The target is the ribonuclease P protein component from Hyphomicrobiales.

Target sequence: MPKIADGLDVMRRRADFVAATRDAVKIGGPLVGLQMRDRSDPAAPPRVGFTVTKRVGGAVERNRMKRRLRVAARLAIAPSARPGCDYVLVARRAVLDAEFARIVRDVGDALRRAHGRADRGPSDRASAAPPPPA

Starting binder sequence: SEKEREVARLHRRARKLLDPDRGDEGIERMQRLLRRAARLEGISLAESVSRFAILAEAEAEAEAEEEEEEEQ

In silico complex, binder last:
Amino acid sequence: MPKIADGLDVMRRRADFVAATRDAVKIGGPLVGLQMRDRSDPAAPPRVGFTVTKRVGGAVERNRMKRRLRVAARLAIAPSARPGCDYVLVARRAVLDAEFARIVRDVGDALRRAHGRADRGPSDRASAAPPPPA
Amino acid sequence: SEKEREVARLHRRARKLLDPDRGDEGIERMQRLLRRAARLEGISLAESVSRFAILAEAEAEAEAEEEEEEEQ
């Protein structure tokens, strides 16, 4: 079972990533972007996905970034992830060599901001300006 | 307080395990330490992880500054 932690599944389907890009709360952070999509399915487990594009590094570098983000998600997303929600972490190159504690903090900060924005309602989400850089 | 000292000890131990290349068992141990810290502080695990990550980052920055001073 490709799980990050008990009760947190891994996103694998391209269609799910496309949906998260199209219909999501989006938070920009210094190390990661976070896309949060509520599927409105409270019976479904939360899921996490990772986007590490060729623009940010070669294959070995991208694999390292993905490994670091998988552990960060286990620590910072799994304890607060909500049923029926998808969380996509979009890596910036700095994830490659940043202090790992900072990666964990930035992922957690992005999650808190995404949940805060989602809780204010869809109209706030649709009209919100992009968050400033950290 | 005794609770604050114990939380500090738990955080020091957890920081030694904060390594993305460590296996699942090491990460599980770190999470158990943070759950214990959460109970002592009366907070959720999510908040415990947040407090821990902030402190671990601050300690890493302080260590880097000390190394610079020693090299001069």
């Amino acid at each position: 079972m490709p799980k990050i932690a008990d009760g947190l599944d891994v996103m694998r389907r391209r269609a799910d990533f496309v949906a998260a890009t199209r219909d999501a709360v989006k938070i920009g952070g210094p190390l990661v972007g976070l896309q949060m999509r509520d599927r409105s399915d409270p019976a479904a487990p939360p899921r996490v996905g990772f986007t590490v594009t060729k623009r940010v590094g070669g294959a070995v570098e991208r694999n390292r970034m993905k490994r670091r983000l998988r552990v960060a998600a286990r620590l910072a997303i799994a304890p607060s992830a909500r049923p029926g929600c998808d969380y996509v972490l979009v890596a910036r190159r700095a994830v490659l060599d940043a202090e790992f504690a900072r990666i964990v903090r930035d992922v957690g900060d992005a999650l808190r901001r995404a949940h805060g924005r989602a809780d204010r309602g869809p109209s706030d989400r649709a009209s919100a300006a992009p968050p400033p850089p950290a | 307080s005794e609770k604050e000292r114990e939380v500090a000890r738990l955080h020091r131990r957890a920081r030694k395990l904060l390594d993305p290349d460590r296996g699942d068992e090491g990460i599980e141990r770190m999470q158990r330490l943070l759950r214990r810290a959460a109970r002592l502080e009366g907070i959720s695990l999510a908040e415990s992880v947040s407090r821990f990550a902030i402190l671990a980052e601050a300690e890493a920055e302080a260590e880097a500054e000390e190394e610079e001073e020693e090299e001069q």

All structures and binding outcomes here are computed predictions, and none comes from a laboratory measurement.

## Design 1

Problem: How does p.Ser50Arg, in the binder's third helix, compare with the starting design?

Solution: It ranks better and becomes the running best. Serine hydrogen-bonds to target Arg112, whereas arginine rests against that residue despite their shared positive charge. The added packing may outweigh the repulsion.

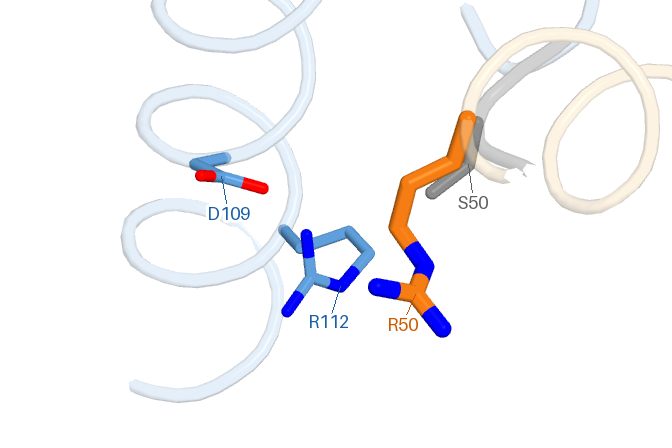
Substitution p.Ser50Arg, with the old side chain gray, the new one orange, and target Asp109 and Arg112 blue. Only one of the repeated predictions is pictured each time, with dashes for its possible hydrogen bonds; the text follows the consensus of the predictions, so the two can differ.

## Design 2

Problem: What does p.Ala60Met do, farther along the third helix?

Solution: The calculation strongly disfavors it. Alanine touches target Glu99, but with methionine the binder cannot be placed reliably, so no new contacts are available to explain the loss.

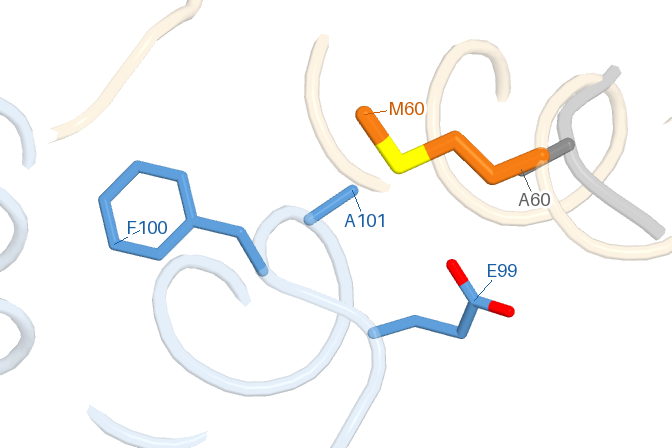
Substitution p.Ala60Met beside target Glu99, Phe100 and Ala101.

## Design 3

Problem: How does p.Leu18Asn fare in a binder loop?

Solution: It ranks far worse. Leucine lies against target Phe100 and Ala101, while asparagine keeps only Phe100. A shorter, polar side chain probably covers this nonpolar patch poorly.

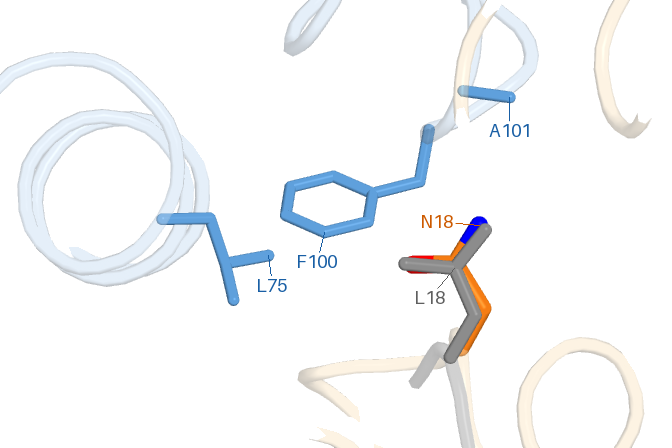
Substitution p.Leu18Asn with target Leu75, Phe100 and Ala101.

## Design 4

Problem: What follows from p.Met30Trp in the binder's second helix?

Solution: The modelled interface deteriorates sharply. Both side chains meet target Leu75, but binder Gln31 now loses its contact with that leucine. The bulky ring may disturb the neighboring packing.

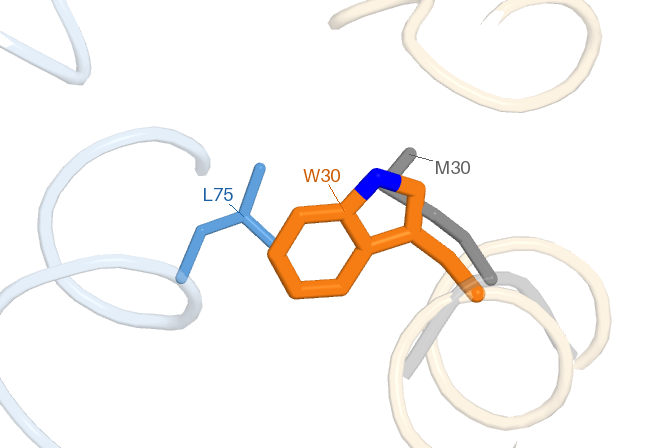
Substitution p.Met30Trp beside target Leu75.

## Design 5

Problem: How does reversing a third-helix charge with p.Arg50Glu affect the ranking?

Solution: The design ranks far worse, so binder Arg50 stays. Glutamate replaces packing against target Arg112 with a salt bridge, but also sits near the negatively charged target Asp109. Repulsion there may cost more than the bridge provides.

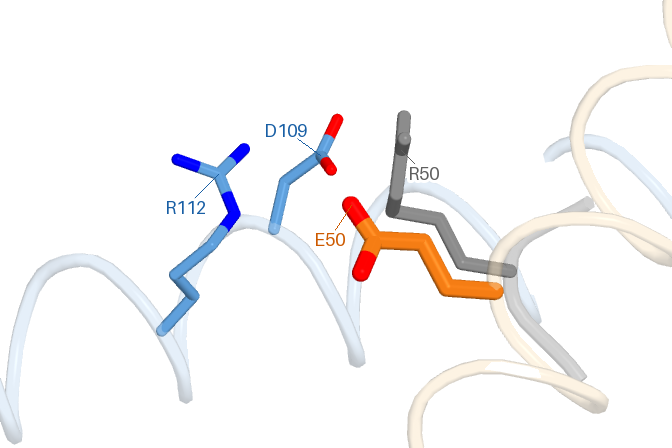
Substitution p.Arg50Glu with target Asp109 and Arg112.

## Design 6

Problem: What happens with p.Glu61Lys, another charge reversal in the third helix?

Solution: The calculation favors it, and it joins p.Ser50Arg in the running best. Neither side chain touches the target consistently, so contacts do not explain the gain.

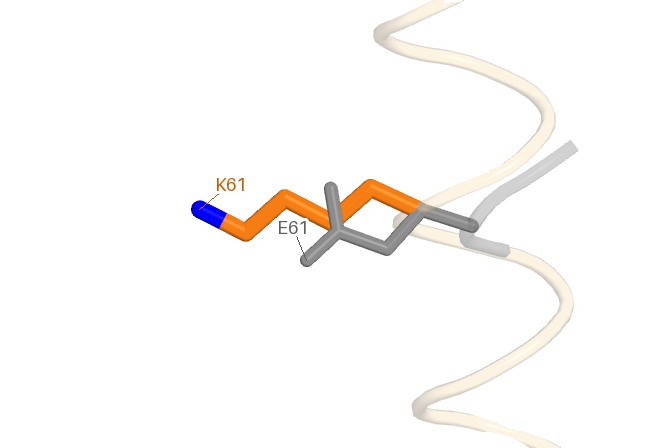
Substitution p.Glu61Lys, with no target residue near enough to draw.

## Design 7

Problem: Does p.Gln31Glu, in the second helix, alter the ranking?

Solution: It changes little, and glutamine stays. Glutamine hydrogen-bonds to the backbone of target Arg74 and touches target Leu75. Glutamate instead leans on Arg74 and forms a salt bridge with it, apparently an even trade.

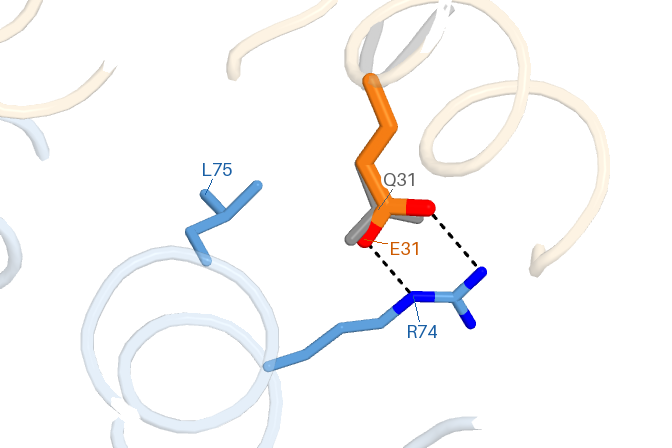
Substitution p.Gln31Glu beside target Arg74 and Leu75.

## Design 8

Problem: How does the loop substitution p.Leu18Asn fare now that the binder carries Lys61?

Solution: Again it is strongly disfavored. Asparagine keeps target Phe100 and adds a hydrogen bond to target Glu99, but loses target Ala101. The polar bond seems a poor replacement for leucine's nonpolar coverage.

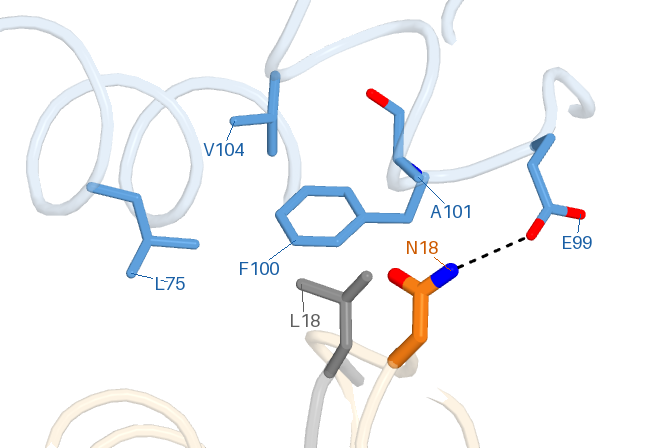
Substitution p.Leu18Asn with target Glu99, Phe100 and Ala101.

## Design 9

Problem: What comes of shortening a second-helix side chain with p.Glu28Asp?

Solution: The design ranks about level with the running best and is not adopted. Either acid forms a salt bridge with target Arg74, suggesting that charge matters more than length here.

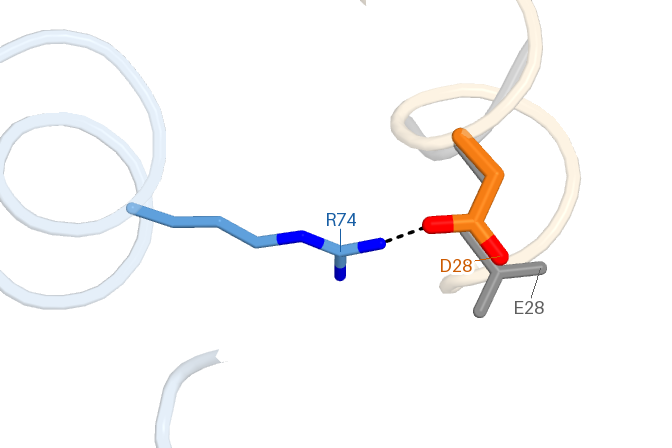
Substitution p.Glu28Asp beside target Arg74.

## Design 10

Problem: How does the calculation treat p.Leu18Met in the loop?

Solution: It shows no clear preference, and leucine remains. Methionine preserves the contacts with target Phe100 and Ala101. Taken with the asparagine results, this points to a need for a sizeable hydrophobic side chain.

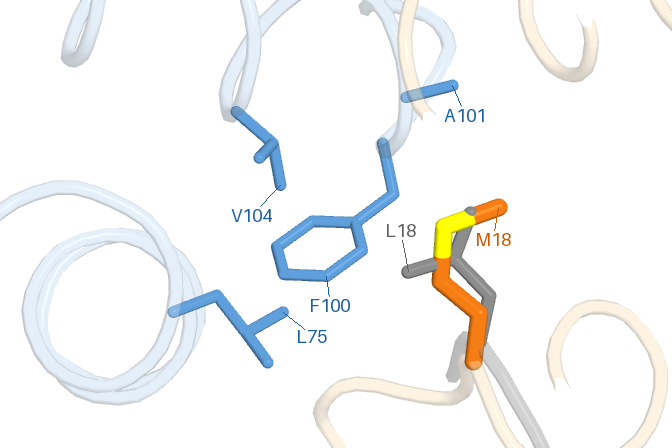
Substitution p.Leu18Met with target Phe100 and Ala101.

## Design 11

Problem: What is the effect of p.Met30Leu in the second helix?

Solution: The modelled interface improves, and Leu30 enters the running best. Target Leu75 remains the partner, so contacts alone do not explain why. Compact leucine may fit better than flexible methionine or bulky tryptophan.

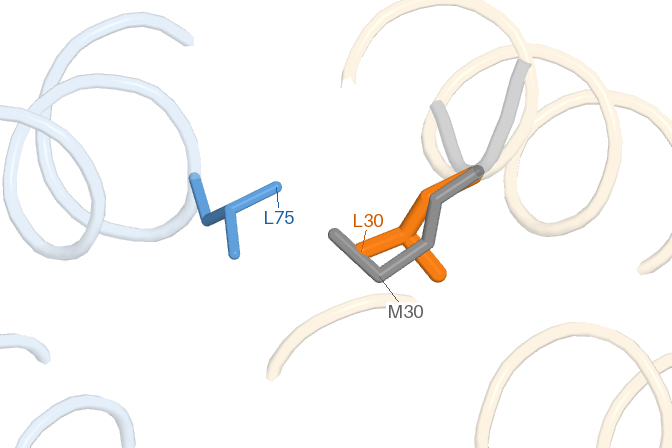
Substitution p.Met30Leu beside target Leu75.

## Design 12

Problem: Where does p.Ala46Glu, in the third helix, rank?

Solution: About level with the running best, which keeps alanine. Alanine only grazes target Pro79 and Ser80, whereas glutamate rests against Ser80 and hydrogen-bonds to it. Binder Gln31 gains a hydrogen bond to target Asp6, but both it and binder Val49 lose target Leu75. These changes may cancel out.

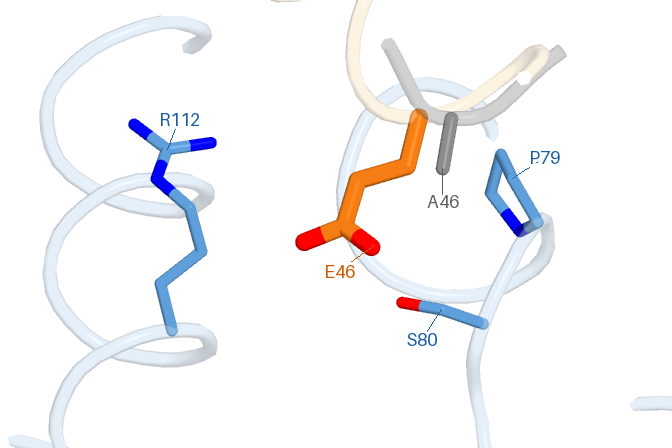
Substitution p.Ala46Glu with target Pro79, Ser80 and Arg112.

## Design 13

Problem: What happens when p.Arg50Gln removes a charge from the third helix?

Solution: The ranking holds steady, and arginine is retained. Glutamine leaves target Arg112 to lie against target Arg105 and Gly108, hydrogen-bonding to the Arg105 backbone and to target Asp109. Given serine and glutamate, this position seems to need reach without negative charge.

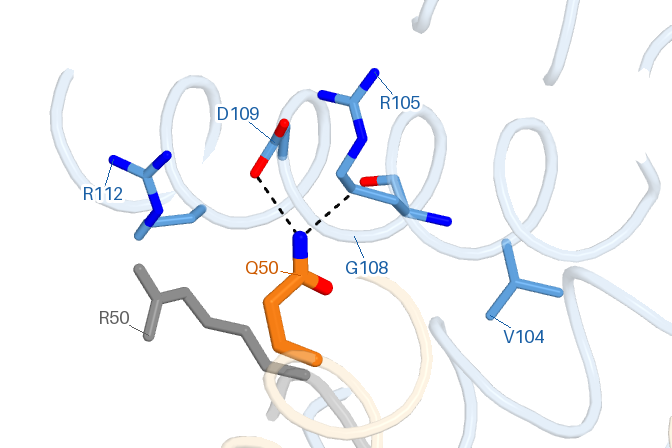
Substitution p.Arg50Gln with target Arg105, Gly108, Asp109 and Arg112.

## Design 14

Problem: How does p.Ala53Leu, also in the third helix, compare?

Solution: It ranks far worse. Leucine keeps alanine's contacts with target Val104 and Arg105 and adds target Ala101, but binder Val49 loses target Leu75. The larger side chain may prevent the helix from seating closely.

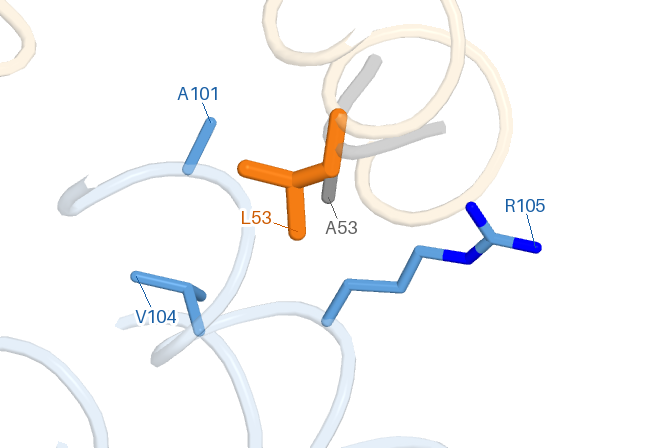
Substitution p.Ala53Leu with target Ala101, Val104 and Arg105.

## Design 15

Problem: What does p.Glu28Asp do now that the binder's second helix carries Leu30?

Solution: Once more the ranking is essentially unchanged, and glutamate stays. The salt bridge to target Arg74 persists. Binder Asp24 gains a backbone hydrogen bond to that arginine, without evident benefit.

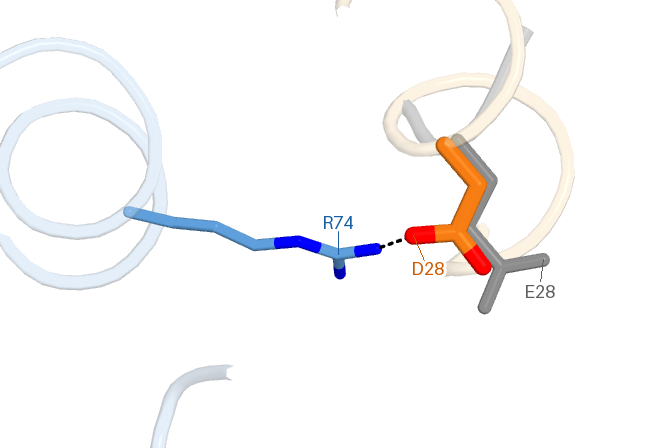
Substitution p.Glu28Asp next to target Arg74.

## Design 16

Problem: How does the modelled interface respond to p.Glu57Arg in the third helix?

Solution: It deteriorates. Glutamate touches target Arg102 and forms a salt bridge with target Arg105. Arginine loses the bridge and, while still touching Arg102, brings positive charge close to it. Both changes probably contribute.

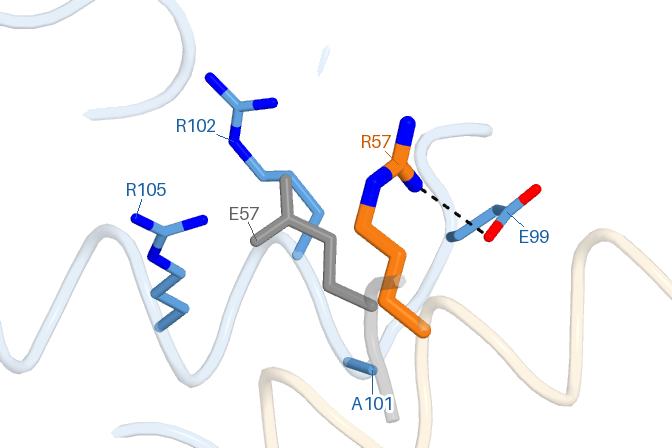
Substitution p.Glu57Arg with target Arg102 and Arg105.

## Design 17

Problem: What results from p.Val49Trp in the third helix?

Solution: The calculation heavily disfavors it. Tryptophan keeps valine's contact with target Leu75 and also reaches target Ala76 and Val104, but binder Ala53 loses Val104. Crowding is a plausible cause.

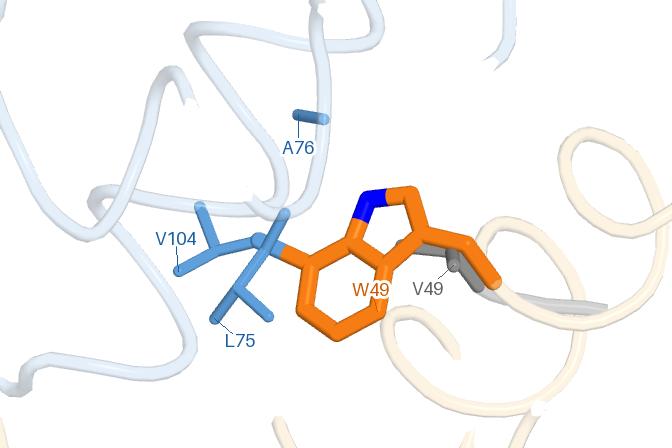
Substitution p.Val49Trp with target Leu75, Ala76 and Val104.

## The final design

The overall best carries p.Met30Leu, p.Ser50Arg and p.Glu61Lys. It ranks far better than the start, and its interface is predicted with confidence.

Final binder sequence: SEKEREVARLHRRARKLLDPDRGDEGIERLQRLLRRAARLEGISLAESVRRFAILAEAEAKAEAEEEEEEEQ

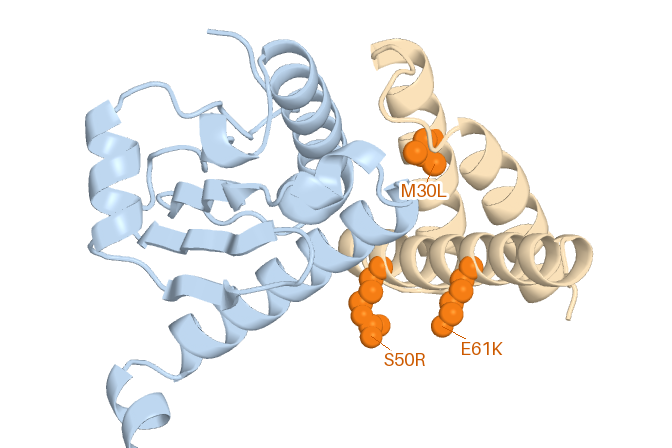
The final complex, with the target pale blue, the binder pale orange, and the substituted Leu30, Arg50 and Lys61 side chains as orange spheres.

The predictions favor a closely fitted hydrophobic center. Binder position 18 suits leucine or methionine against target Phe100 and Ala101. Binder Leu30 and Val49 meet target Leu75, and the small binder Ala53 fits against target Val104 and Arg105. Binder Pro20, Ile27, Leu45 and Ile54 add packing, though alternatives are untested.

Around this center, the models pair acids with target arginines: binder Asp21 with Arg64 and Arg67, binder Asp24 and either acid at position 28 with Arg74, and binder Glu57 with Arg105. They accept glutamine or glutamate at binder position 31, favor arginine or glutamine at 50, and prefer lysine to glutamate at 61 for reasons the contacts leave open.

In the binder, the predictions argue against polar asparagine at 18, negative charge at 50, positive charge at 57, and added bulk in the form of tryptophan at 30 or 49, leucine at 53 or methionine at 60.